# Substitutions in a minibinder against a CHRD domain protein

The target is a CHRD domain-containing protein from Pseudomonadota, possibly one domain of a longer chain.

Target sequence: MTHIRKAAAAAALTALALVAGCANTPLDPNVAAMRASLSGMSEVPQVATQGMGEAEVWLNKQTNVLKWKVTYSGLSGPATMGHFHGPAVAGVNAGVVVPFQNPVTSPIEGQTTITAAQAKELTSGLWYINIHTAANRGGEIRGQVLPR

Starting binder, 73 residues: MKSILERLQPKNEEEFKKKLIKEVKEKLPGYTDKEIDDFAIYLWMSRNAVKKMTEEEFYYKLKEYVKLNRASR

Structure prediction before any mutation:
Amino acid sequence: MTHIRKAAAAAALTALALVAGCANTPLDPNVAAMRASLSGMSEVPQVATQGMGEAEVWLNKQTNVLKWKVTYSGLSGPATMGHFHGPAVAGVNAGVVVPFQNPVTSPIEGQTTITAAQAKELTSGLWYINIHTAANRGGEIRGQVLPR
Amino acid sequence: MKSILERLQPKNEEEFKKKLIKEVKEKLPGYTDKEIDDFAIYLWMSRNAVKKMTEEEFYYKLKEYVKLNRASR
């Protein structure tokens, strides 16, 4: 029975190995997992700051439900707003596509349903996250949302 | 054995995260609270796939997911 775990795991492993032999093995291929690293150097124009952040971002490609968790530290003052922006490549500014709900204290968590067109932009690396402060109303830290 | 979702029977994401955190901490040492919370979000979004898995399949795939996620950071 160690090997019922092993046999069930082996049966699961056999099924997973067949899938893994054909592709990388995400838990659910319908859920895209993405990440952003937020820094002042990524802002446009660049911002000199000790602030840094990370975002974990998930999209269910069948339902278009987007979820996020953003953590940050070292900002020049309290965060005042945060957003997804797009479509834009790194170095280009774009409008707000998804605002974060207040309060925007770390950790920031939220979800929304986006359109199919927005989902395509996001999974193509064309969205970024930024966090705003009173000293940096256009944004203090920023990062593109990219596949993990 | 039933799926982990059938055993835990969460009403919503918040209850799922609470129950999953307790479950994973008991069975899988070495994962941080952040990792477990991030898994819970991912797993809730993936719940249709997860409900088709035995608990053994679930824990195997979770361990593989964490290895890949840590490697990509």

The target's site spans strands carrying V31, W58 and the charged R35, E56, K67, K69 and E109, with L27, D28 and R148 on loops. The binder faces it mainly with helices 3 and 4.

All structures and outcomes here are computed; none of these binders was made or tested.

Each step modifies the parent, the best design so far, which stays until a variant improves on it. Below, residues belong to the binder unless assigned to the target.

## Step 1

L68, in helix 4, has no steady contact with the target. What is the binding outcome of L68→I?

A predicted reduction. The complex cannot be modelled reliably, and the contacts offer no explanation.

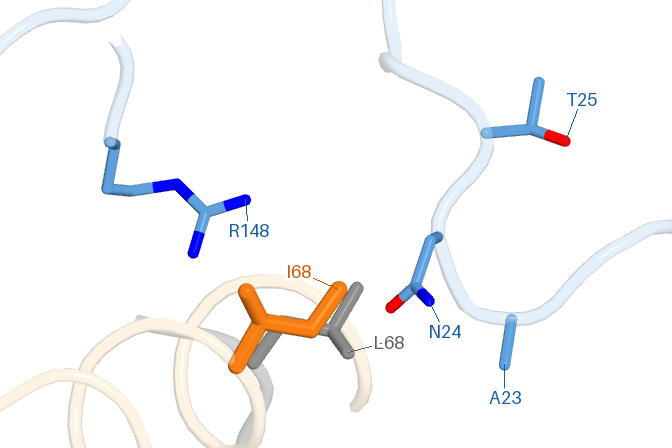
L68→I near target A23, N24, T25 and R148, with the old side chain gray, the new one orange and target residues blue. Dashes in these pictures mark polar contacts in a single prediction; the discussion ignores those that don't recur across predictions.

## Step 2

N69, in helix 4, hydrogen-bonds to target R35 and R148. Is N69→Q likely to make the binder stickier?

No, it is predicted to be less sticky, and its placement is uncertain. One extra methylene may push the amide out of register with the arginines in this parent.

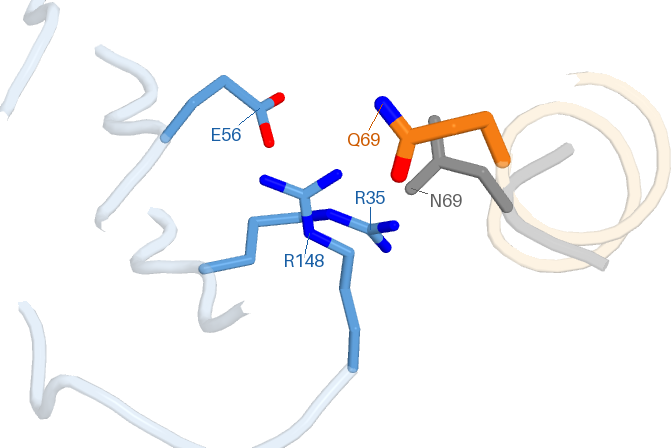
N69→Q overlaid on the parent's pose, near target R35, E56 and R148.

## Step 3

In helix 3, Y42 hydrogen-bonds to the target backbone at L27 and D28 and rests against target L27, V31 and W58, while A49 touches target D28. K61, in helix 4, touches target L27. Does Y42→V/A49→H/K61→M give better affinity than the parent has?

No, predicted affinity is poorer, and no dependable arrangement emerges. Valine lacks tyrosine's reach and hydroxyl, but any of the three substitutions could be responsible.

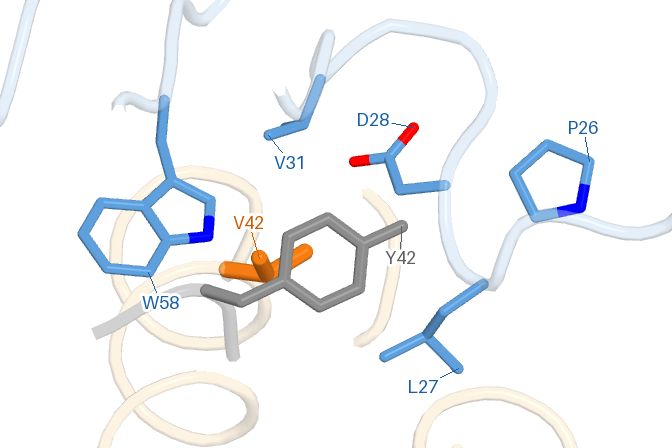
Y42→V overlaid on the parent's pose, near target L27, D28, V31 and W58.

## Step 4

The terminal R73 forms a salt bridge with target E56 and lies against the like-charged target R35. Does R73→K sacrifice binding strength?

No, predicted strength is about the same, so the parent stays. Lysine still touches target R35 but loses both the bridge and the close repulsion, changes that may cancel.

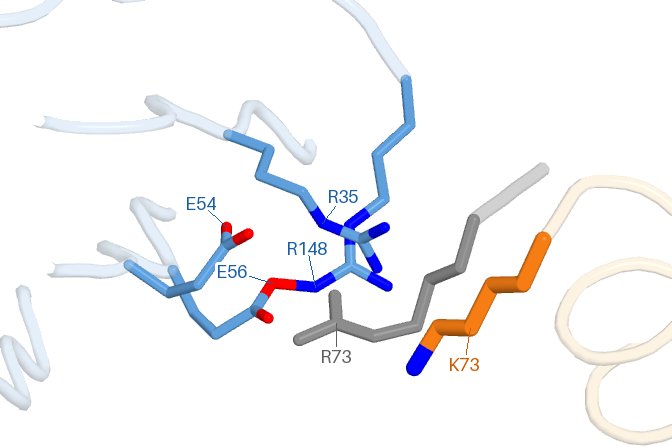
R73→K near target R35, E54, E56 and R148.

## Step 5

Y42 offers its ring to target L27, V31 and W58 and its hydroxyl to the target backbone. Does Y42→F affect binding?

It seems to: predicted binding weakens, with no clear docking position. Phenylalanine lacks only the hydroxyl, suggesting that hydrogen bonding matters here.

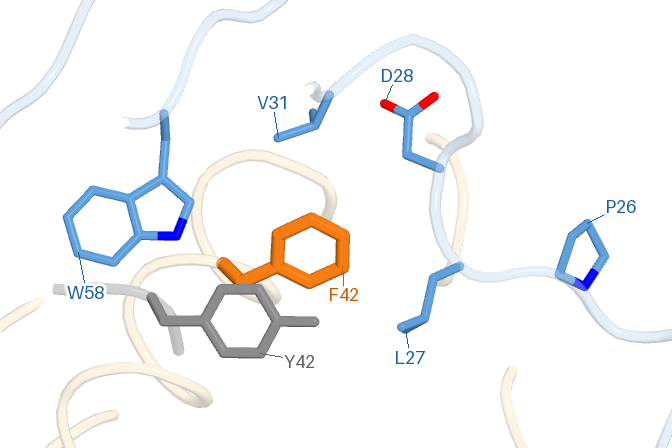
Y42→F near target L27, D28, V31 and W58.

## Step 6

I41, in helix 3, sits against target W58 and K67. What does I41→Y do to binding?

It reduces predicted binding. The resulting geometry is uncertain, but an aromatic ring may be too bulky for the space isoleucine fills.

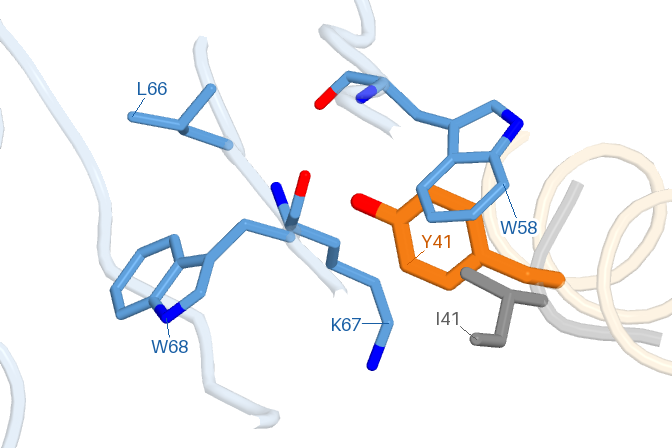
I41→Y overlaid on the parent's pose, near target W58, L66, K67 and W68.

## Step 7

K61 leans on target L27. Is K61→I likely to make the binder stickier?

No, it is expected to be less sticky, and it cannot be placed with confidence. Although hydrophobic, branched isoleucine may lack the reach and flexibility of lysine.

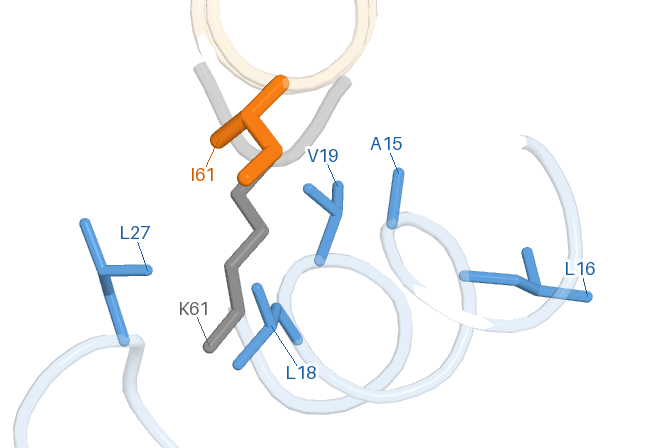
K61→I near target L16, L18, V19 and L27.

## Step 8

Y42 spans the target's L27 loop and its V31 and W58. Does Y42→D give better affinity than the parent has?

Yes, far better predicted affinity, and this variant becomes the parent. The binder shifts, with D42 hydrogen-bonding to target W58 and forming a salt bridge with target R148. These polar links probably outweigh the lost ring packing and the lost bridge from K34 to target E56.

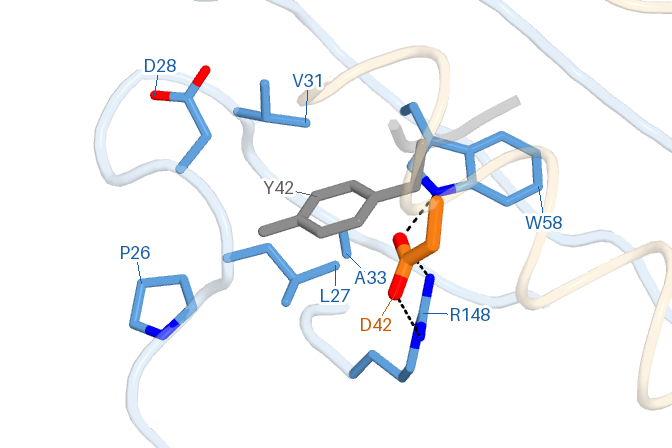
Y42→D near target L27, V31, W58 and R148.

## Step 9

In this parent, L68 just grazes target A23 and N24. Does L68→I sacrifice binding strength?

No, predicted strength improves, and I68 is carried forward. It nestles against target C22, A23 and N24. The same substitution hurt in step 1, so the shifted binder has probably brought this surface within isoleucine's reach.

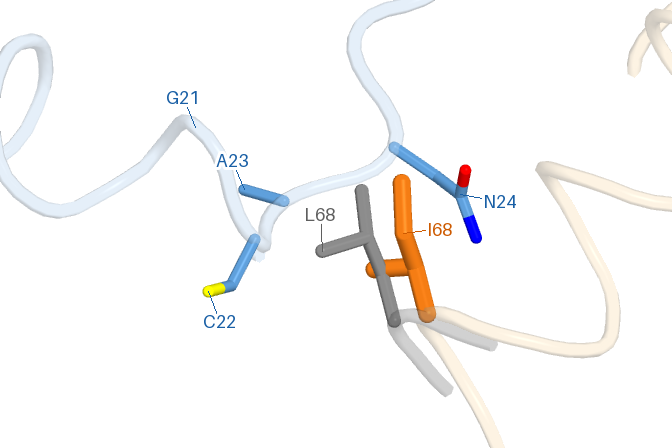
L68→I near target G21, C22, A23 and N24.

## Step 10

K34, in helix 3, now rests on target T71. Does K34→D affect binding?

It seems to: predicted binding weakens sharply. D34 gains a salt bridge with target K69, but D42 loses its own with target R148. The new ion pair may come at the expense of a more valuable one.

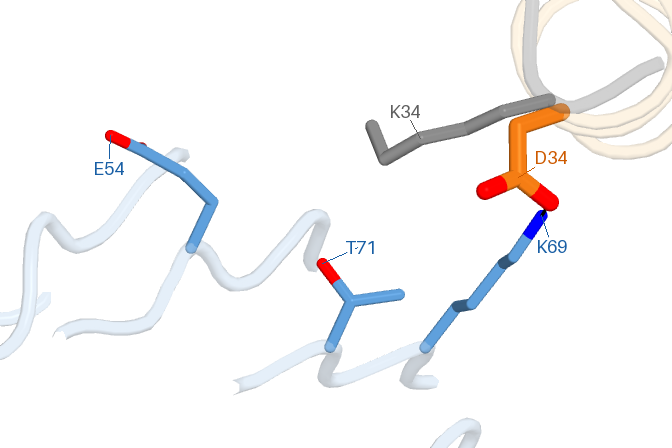
K34→D near target E54, K69 and T71.

## Step 11

D42 makes polar links to target W58 and R148. What is the binding outcome of D42→M?

A large predicted reduction, with no trustworthy model of the complex. Methionine, like phenylalanine, probably falls short because it lacks a good hydrogen-bonding group.

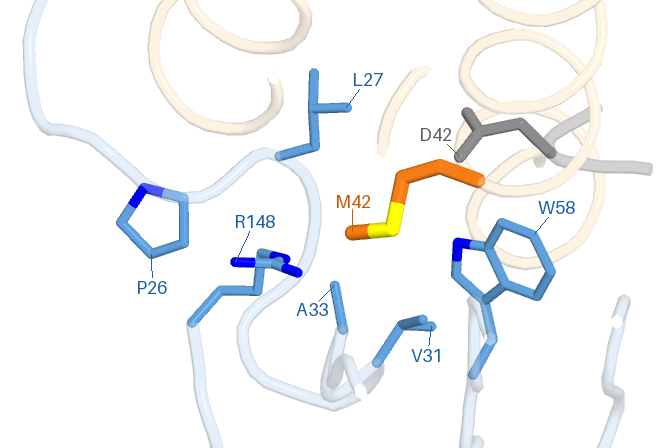
D42→M near target L27, V31, W58 and R148.

## Step 12

D37, in helix 3, forms a salt bridge with target K69, close to the like-charged target E109. Is D37→A likely to make the binder stickier?

No, it is predicted to be far less sticky. Alanine makes no lasting contact, the binder moves, and I41 loses touch with target K69. The bridge seems to help position the helix despite the nearby repulsion.

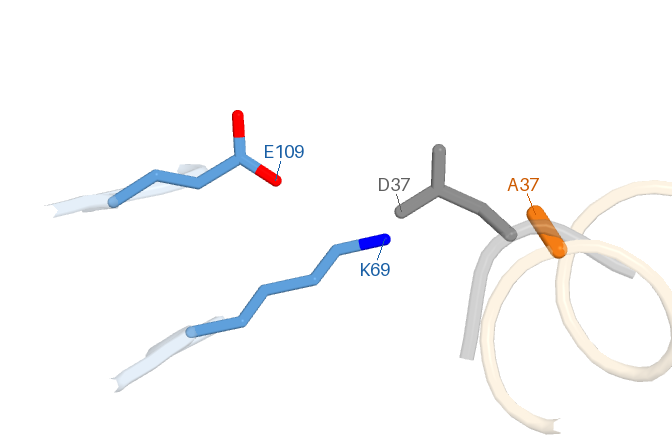
D37→A near target K69 and E109.

## Step 13

N69 now hydrogen-bonds to target N24 and R35. Does N69→M give better affinity than the parent has?

No, computed affinity is far poorer. Methionine lies against target R35 and R148, while S46 loses hydrogen bonds to the target's L27 loop and Y65 loses one to target N24. Packing apparently cannot replace this polar network.

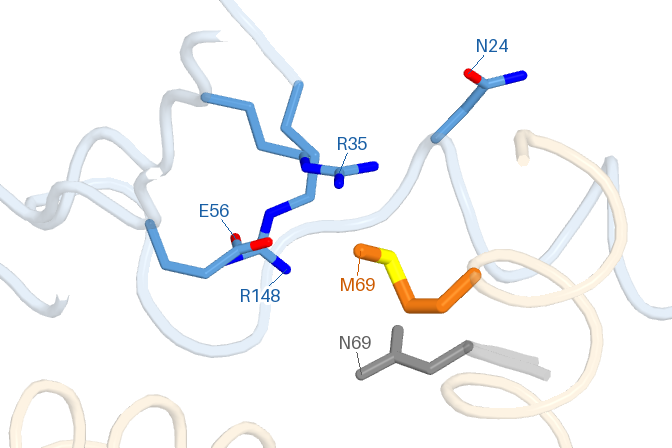
N69→M near target N24, R35, E56 and R148.

## Step 14

D37 is attracted by target K69 and repelled by target E109. Does D37→K sacrifice binding strength?

Yes, a great deal of predicted strength. K37 meets the like charge of target K69, the binder shifts, and S46 loses its hydrogen bonds to the target backbone. Together with step 12, this suggests that the position needs a negative charge.

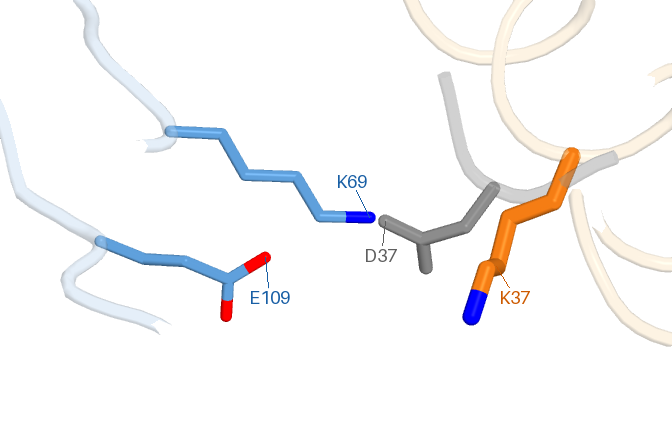
D37→K near target K69 and E109.

## Step 15

M53, in the loop between helices 3 and 4, only brushes target L27. Does M53→V affect binding?

It seems to: predicted binding weakens greatly, leaving the binder's position unresolved. So light a contact does not explain the loss; branched valine might distort the loop.

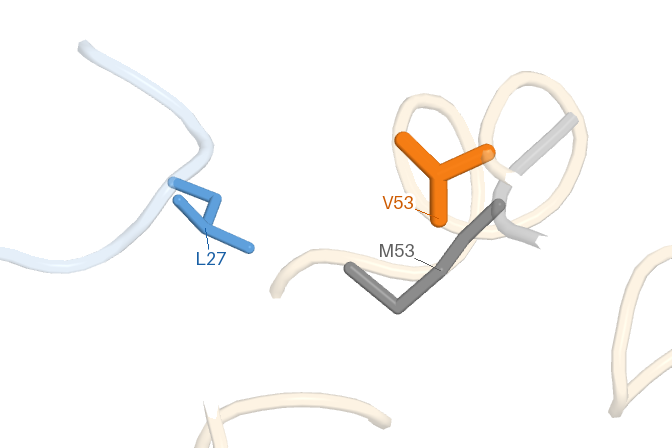
M53→V overlaid on the parent's pose, near target L27.

## Step 16

E13, in helix 2, forms a salt bridge with target K67 near target E109. I41 contacts target W58, K67 and K69, and D42 engages target W58 and R148. What is the binding outcome of E13→D/I41→V/D42→V?

A large predicted reduction, with no reliable fit. Losing the polar group at 42 is a plausible cause, but the shorter side chains at 13 and 41 may also contribute.

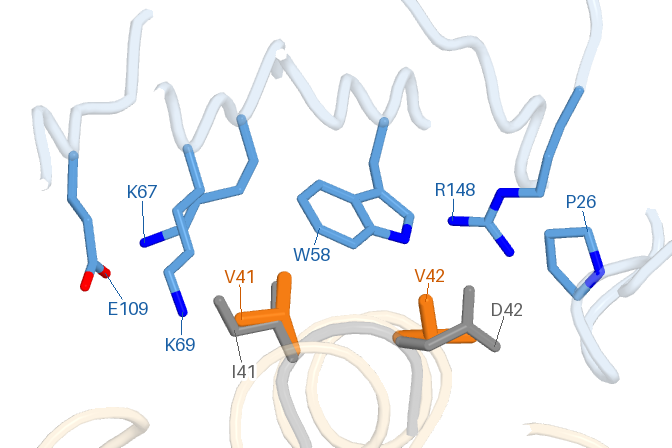
I41→V/D42→V near target W58, K67, K69 and R148.

## Step 17

D42 bonds to target W58 and R148, its neighbour L43 skims target L27, and N69 hydrogen-bonds to target N24 and R35. Is D42→Y/L43→A/N69→Q likely to make the binder stickier?

Yes, it is predicted to be stickier, and all three are kept. The binder shifts, and Y42 hydrogen-bonds to the backbone of target L27 while covering target L27, V31, A33 and W58. A43 scarcely meets target L27, which F39 now contacts, and Q69 hydrogen-bonds to target E56.

Earlier, Y42 trailed aspartate and Q69 trailed asparagine, so their value seems to depend on context. The smaller A43 may let the helix resettle, but no single substitution can be credited.

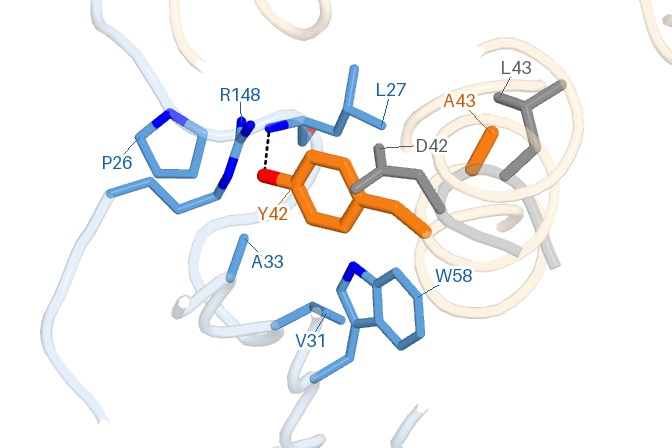
D42→Y/L43→A near target L27, V31, A33 and W58.

## What the target wants from a binder

The best design comes from step 17. It differs from the start by L43→A/L68→I/N69→Q and is predicted to bind far better, with a confidently modelled interface.

Final sequence: MKSILERLQPKNEEEFKKKLIKEVKEKLPGYTDKEIDDFAIYAWMSRNAVKKMTEEEFYYKLKEYVKIQRASR

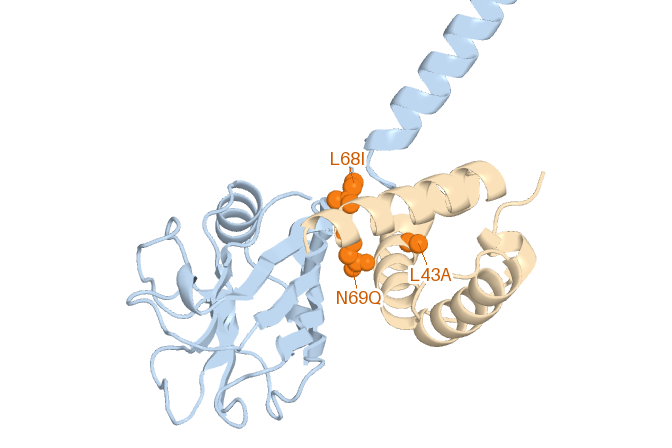
The final complex, with the target pale blue, the binder pale orange and side chains that differ from the start as orange spheres.

The predictions favor an interface built around helix 3. They prefer an acid at 37 to pair with target K69, and isoleucine over tyrosine at 41, which joins M45 against target W58. Position 42 does best with a hydrogen-bonding side chain: aspartate reaching target W58 and R148, or tyrosine reaching the target's L27 backbone.

On helix 4, they favor lysine at 61, isoleucine at 68 once it has a surface to meet (target R148 in the final design), and an amide at 69 whose length suits the binder's orientation.

They disfavor purely hydrophobic side chains at 42 and 69, alanine or lysine at 37, aspartate at 34, valine at 53 and isoleucine at 61. Because preferences can change when the binder shifts, a rejected substitution can be worth retesting in a new parent.